Researcher: The target is a tetratricopeptide repeat protein from Bacteroidales.

Target sequence: MEARYNNIRTLISEEKLEQAIKEIDEIIAQDANQDIAYYLKGNVFRKQQDWQNAINNYSLAIEINPSSPAKDARDMCIEILNFYNTDMYNH

Starting nanobody, numbered sequentially along the chain: QVQLQESGGGLVQPGGSLRLSCAASGSISDFRLLGWYRQPPGKQREWVATILRSGRLLYADSVKGRFAISRDNAKNTVYLQMNDLKPEDTAVYYCNASNKGTKSWGQGTQVTVSS

Folding the sequences together gives this model.
């Protein structure tokens, strides 16, 4: 499993995002309880500037594992999304 | 530590419906993840559906719109309503409960979809 996650991290760093998603989805199809898979999927969506899907996947990782590094990543995405939506309308 | 027992499997025609139940020996309200997995003949076990402690529902793409996971905390039971069943849904279905990396599995119930 760790080798599989390291390969996915490499794919993400090399901007091979569609391949990364395919590998992540194969892991989830075998075990939906893998918090790291949702964290990495969030990282892919963040690089695609898909803030809502990034937040959604980070939230899954945090709910499965409250110690996930996805918490800080999600907070950053929320700040970005709030900037685009103006604070007055996002209470 | 919780023991899980599935029931409700059987033989059904394509387009039919079944409701699976998973009875737990103790409280299910504390588990972060409750779910269903299935093992088709000759294939690896695959994820079907999950209900999180928050009530959030997740589904594999192959079952979205056809299956519905639910729970009854008072009865310590997890359900899987399966509608519009297809031959590819044929599998042994397993209930799973997970908390902090500890997983409990049931023994499985056979679902066969055949004309």
């Amino acid at each position: 499993m760790e080798a599989r996650y390291n390969n996915i991290r490499t794919l993400i760093s090399e901007e091979k995002l569609e391949q990364a998603i395919k590998e992540i989805d194969e892991i989830i199809a075998q075990d939906a309880n893998q918090d790291i898979a949702y964290y990495l999927k969030g990282n892919v969506f963040r690089k695609q500037q898909d803030w809502q899907n990034a937040i959604n996947n980070y939230s899954l990782a945090i709910e499965i594992n409250p110690s996930s590094p996805a918490k800080d990543a999600r907070d950053m995405c929320i700040e970005i999304l709030n900037f685009y939506n103006t604070d007055m309308y996002n209470h | 530590q919780v023991q899980l027992q599935e029931s409700g499997g059987g033989l059904v025609q394509p387009g039919g419906s079944l409701r699976l139940s998973c009875a737990a020996s103790g409280s299910i309200s504390d588990f972060r993840l409750l779910g269903w997995y299935r093992q088709p003949p000759g294939k690896q076990r695959e994820w079907v559906a999950t209900i999180l402690r928050s009530g959030r529902l997740l589904y594999a793409d192959s079952v979205k719109g056809r299956f519905a996971i639910s729970r009854d905390n008072a009865k310590n039971t997890v359900y899987l309503q399966m509608n519009d069943l297809k031959p590819e849904d044929t599998a042994v279905y397993y209930c799973n409960a997970s908390n902090k990396g500890t997983k409990s599995w049931g023994q499985g119930t056979q679902v066969t979809v055949s004309s």

Modeller: All structures and binding effects here are computed predictions, not measurements.

Researcher: What does K100P, in the binder's CDR3, do?

Modeller: Predicted affinity is higher. Lys100 has no consistent contact with the target, whereas Pro100 rests against target Asn65. The binder's Tyr37 and Ser98 also gain hydrogen bonds to target Asn33. Proline restricts the backbone, which may hold the loop in a shape that suits this surface. K100P enters the baseline, the best design so far.

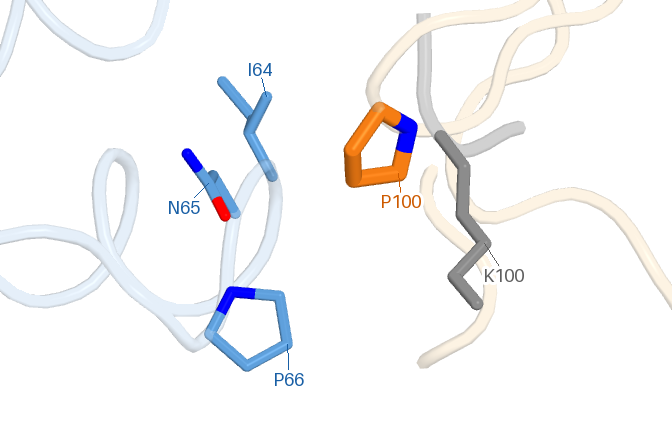
K100P near target Ile64, Asn65 and Pro66, with the old side chain gray, the new one orange and target residues blue. The close-ups each come from a single predicted structure, whose polar contacts are dashed; the text goes by what most predictions agree on, which may be fewer bonds.

Researcher: And K103S, further along CDR3?

Modeller: It is predicted to bind better. Lys103 forms a salt bridge with target Asp31, while Ser103 only grazes target Asn33, and binder Tyr37 loses a hydrogen bond to Asp31. The contacts don't explain the gain, though an exposed salt bridge can be worth little when water competes for both charges. K103S joins the baseline.

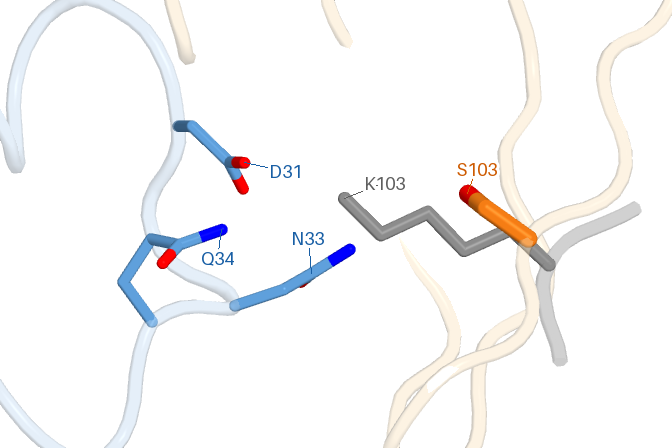
K103S near target Asp31, Asn33 and Gln34.

Researcher: In CDR2, how does R56I fare?

Modeller: The result is a predicted loss. Arg56 lies against Leu60 on a target helix, but Ile56 makes only glancing contact with Leu60 and Glu63. Arginine's long hydrocarbon stem can serve as a packing surface, and the shorter, branched isoleucine probably lacks the reach. Arg56 stays.

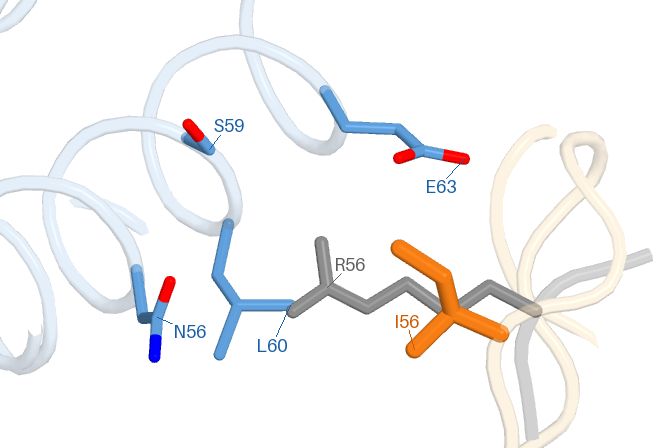
R56I near target Asn56, Ser59, Leu60 and Glu63.

Researcher: What about S98Q together with S103N, both in CDR3?

Modeller: That design is much less likely to bind, by the model. In the baseline, both serines lightly brush target Asn33. The variant has no reliable predicted placement on the target, so there are no new contacts to read. Larger side chains might crowd this loop, but the effects of the two edits can't be separated. Neither is kept.

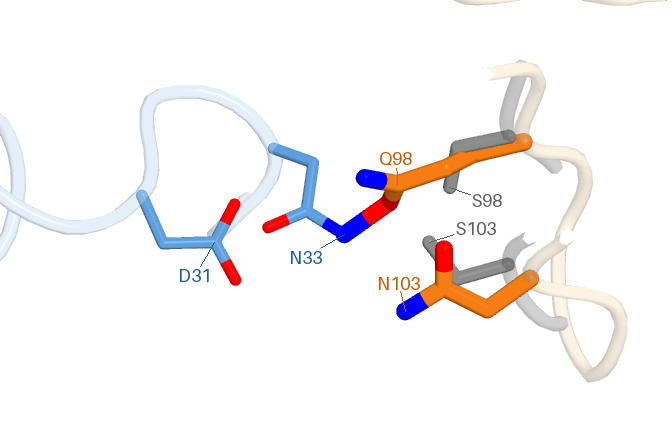
S98Q and S103N near target Asp31 and Asn33.

Researcher: Suppose the step combines L52F in CDR2 with P100R in CDR3.

Modeller: It is expected to be a weaker binder. Leu52 packs against target Glu63, and Phe52 extends that to Leu60 and Ile64. Arg100 meets target Asn65, as the proline does. Binder Arg32, Trp47 and Leu58 add contacts with target Ile64, Ala29 and Tyr38, respectively. However, binder Tyr37 and Asn96 lose their hydrogen bonds to target Asn33, and Arg56 comes off target Leu60. The extra packing apparently fails to make up for this, though neither edit can be singled out. The baseline stands.

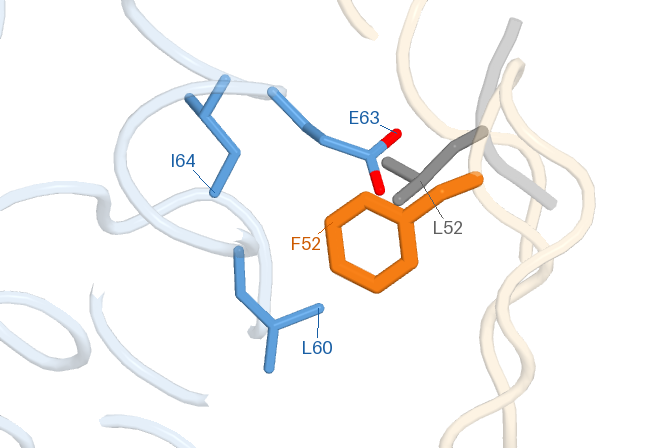
L52F near target Leu60, Glu63 and Ile64.

Researcher: How do S54R and R56H do as a pair in CDR2?

Modeller: Predicted affinity is far lower. In the baseline, Ser54 hydrogen-bonds to target Glu63 and Arg56 covers target Leu60. With both replaced, the model cannot settle on a bound arrangement. Neighbouring contacts with the same helix are disturbed together, and this step alone can't say which matters more.

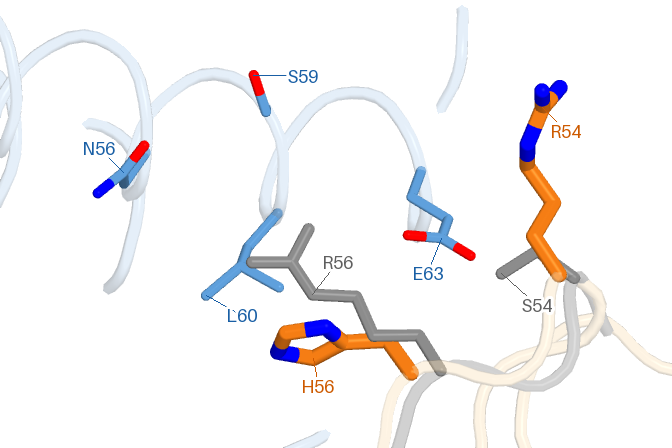
S54R and R56H near target Asn56, Ser59, Leu60 and Glu63.

Researcher: Then what does S54R do by itself?

Modeller: It is predicted to bind worse, though less severely than the pair, which suggests R56H adds to that loss. Arginine beside a glutamate looks attractive on charge, yet Arg54 hardly reaches target Glu63, where serine makes a hydrogen bond. Binder Arg56 also loses its hold on target Leu60. The likely reading is that a short side chain fits this spot and a long one unsettles the loop. Ser54 remains.

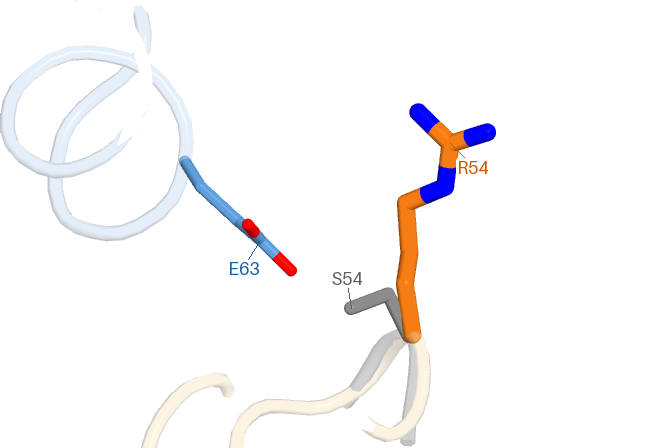
S54R near target Glu63.

Researcher: Back in CDR3, what comes of P100Q with S103L?

Modeller: A large predicted loss. Baseline Pro100 sits against target Asn65 and Ser103 skims target Asn33, but the variant yields no dependable complex. Giving up proline's rigidity could matter, as could placing a greasy leucine beside a polar loop. Those remain guesses, and both edits are dropped.

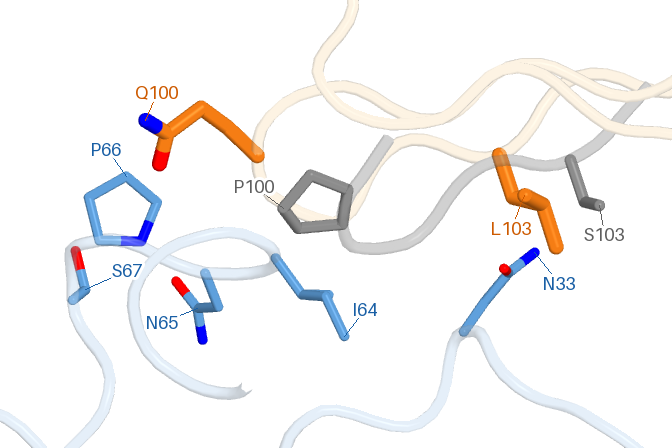
P100Q and S103L near target Asn33, Ile64, Asn65, Pro66 and Ser67.

Researcher: What happens with S54Q in CDR2?

Modeller: The design is much less likely to bind, by the model. Serine's hydrogen bond to target Glu63 gives way to a complex too uncertain to interpret. Glutamine can donate hydrogen bonds too, but from further out. Taken with S54R, this suggests that position 54 needs a donor close to the backbone, so serine stays.

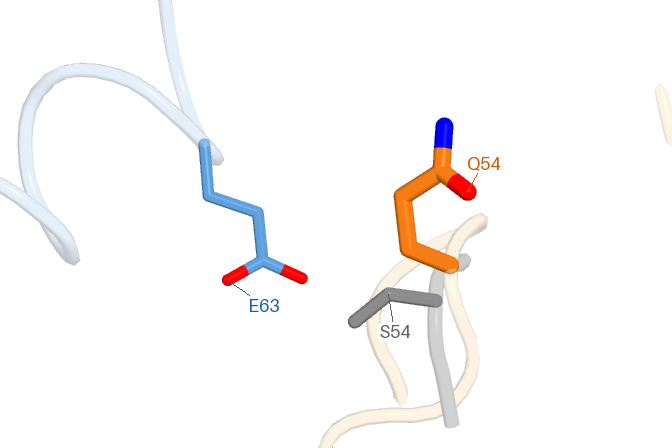
S54Q near target Glu63.

Researcher: And L52V, in the same loop?

Modeller: It is expected to be a far weaker binder. Val52 still packs against target Glu63, as leucine does, but binder Arg56 no longer lies on target Leu60. Leucine may help support the loop in a way the shorter valine cannot, although the contacts hardly account for so large a drop. Leu52 is retained.

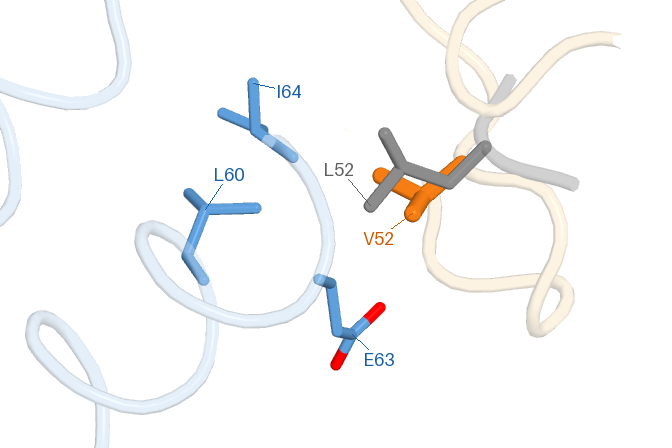
L52V near target Leu60, Glu63 and Ile64.

Researcher: How does S103T in CDR3 compare with the baseline?

Modeller: Predicted affinity is essentially unchanged. Ser103 has only a faint contact with target Asn33, and Thr103 has no persistent contact at all. That touch seems to contribute little, and either small hydroxyl side chain is tolerated. The baseline keeps serine.

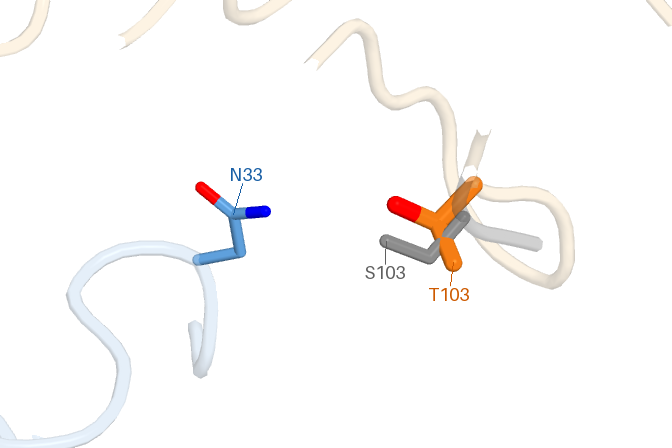
S103T near target Asn33.

Researcher: What about R32Y in CDR1 along with S103R in CDR3?

Modeller: The pair is predicted to bind much worse. Arg32 hydrogen-bonds to the backbone of target Glu63 and packs against Pro66, and Tyr32 keeps only the packing. Arg103 goes beyond serine's light touch, lying against target Asn33 and forming a salt bridge with Asp31. Binder Tyr37 regains its hydrogen bond to Asp31, while Pro100 leaves target Asn65. The blame can't be divided here, but restoring the salt bridge does not rescue this design. Neither edit carries forward.

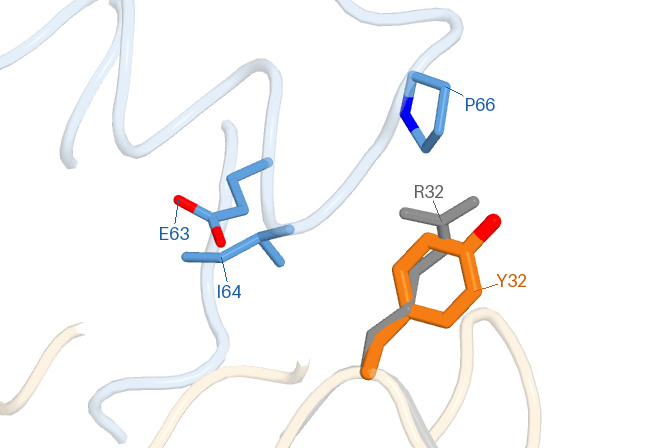
R32Y near target Glu63, Ile64 and Pro66.

Researcher: What does R32F do alone?

Modeller: Predicted affinity is far lower. The model finds no convincing way to seat this variant on the target. Phenylalanine could in principle pack against target Pro66, but it cannot donate arginine's hydrogen bond to the Glu63 backbone. Tyrosine also lacks that bond in the previous step, so both results point to a need for a long, flexible donor. Arg32 stays.

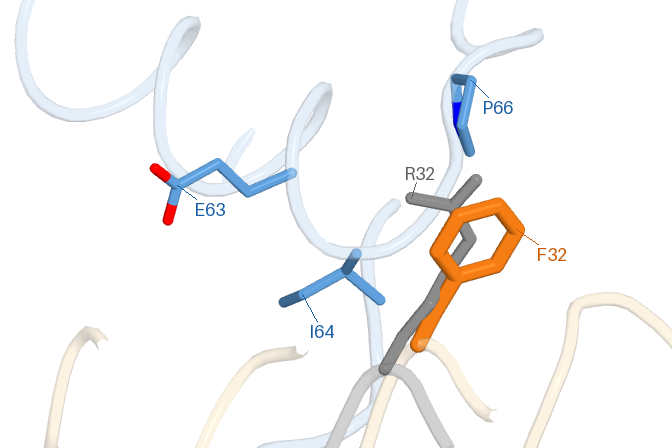
R32F near target Glu63, Ile64 and Pro66.

Researcher: How about L33T in CDR1 with S98N in CDR3?

Modeller: This step brings a predicted gain. Binder Leu33 packs against target Asn33 and Ile64, whereas Thr33 hydrogen-bonds to that asparagine. Asn98 settles against the same residue, which Ser98 only brushes. Binder Trp47 adds packing on target Ala29, while Tyr37 gives up its hydrogen bond to Asn33. Compact polar groups plausibly suit the target's amide, though neither edit can take the credit alone. Both enter the baseline.

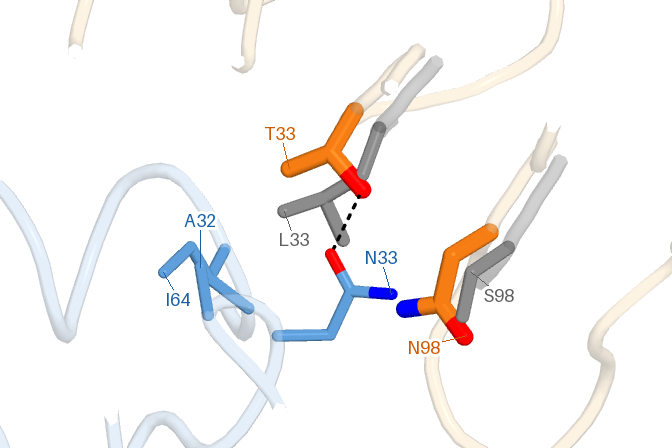
L33T and S98N near target Ala32, Asn33 and Ile64.

Researcher: From there, what does L58N in CDR2 do?

Modeller: It is expected to be a much weaker binder. Leu58 packs against target Leu60, while Asn58 makes only marginal contact with Leu60 and Tyr38. Binder Arg56 gains a salt bridge with target Glu63, but that evidently falls short. A polar amide is probably a poor cover for this hydrophobic patch. Leu58 is kept.

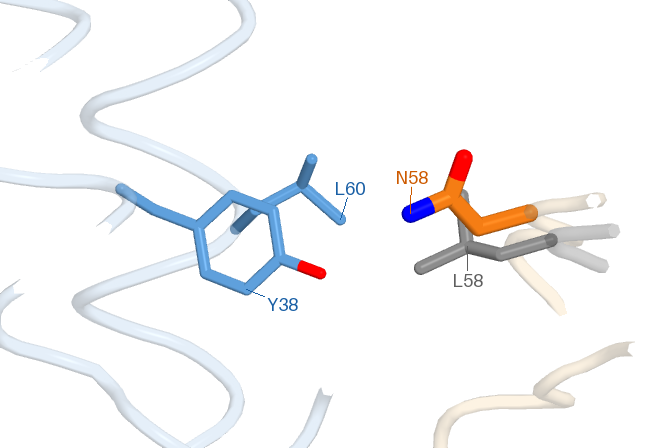
L58N near target Tyr38 and Leu60.

Researcher: And T33E in CDR1 combined with L58I in CDR2?

Modeller: That variant is far less likely to bind, by the model. Baseline Thr33 hydrogen-bonds to target Asn33 and Leu58 rests on target Leu60, but the variant has no trustworthy predicted position. Glutamate brings length and negative charge toward an already acidic surface, and isoleucine branches differently from leucine. Either could be responsible, and neither is adopted.

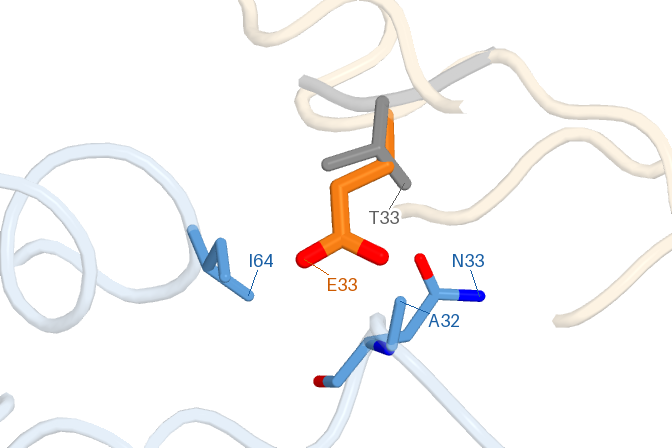
T33E near target Ala32, Asn33 and Ile64, with the variant laid onto the baseline's pose.

Researcher: Which design comes out best overall?

Modeller: The one carrying L33T, S98N, K100P and K103S. It is predicted to bind far better than the start, and its modelled interface is confident.

Final sequence: QVQLQESGGGLVQPGGSLRLSCAASGSISDFRTLGWYRQPPGKQREWVATILRSGRLLYADSVKGRFAISRDNAKNTVYLQMNDLKPEDTAVYYCNANNPGTSSWGQGTQVTVSS

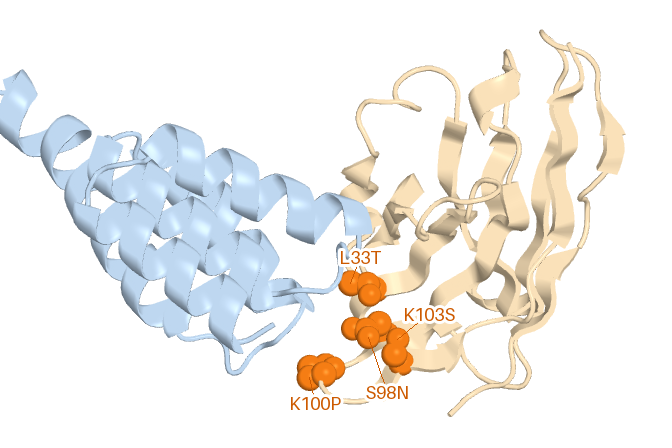
The final complex, with the target pale blue, the binder pale orange and side chains that differ from the start as orange spheres.

Researcher: So what does this target want from a binder?

Modeller: Along the helix bearing target Leu60 and Glu63, the predictions favor leucines at binder positions 52 and 58, arginine's long stem at 56, and a short hydrogen-bonding serine at 54. Binder Arg32 ties down the Glu63 backbone and packs on Pro66, and a rigid Pro100 rests on target Asn65.

Around target Asn33, they favor compact polar residues: binder Thr33 and Asn96 for hydrogen bonds and Asn98 for packing, with Thr33 and Asn98 supported only as a pair. Position 103 does well with serine or threonine and needs no salt bridge.

The framework also carries the interface, though no edit tests it. Binder Trp47 packs against target Ile28, Ala29 and Ala32 and makes a backbone hydrogen bond with Ala29. Binder Tyr37 bonds to the backbone of target Ala32, and Gln44 to target Gln30.

The predictions argue against aromatic rings at binder position 32, long side chains at 54, shortening 52 or 56, and making 58 polar. They also discourage trading the packing on target Leu60 for a salt bridge.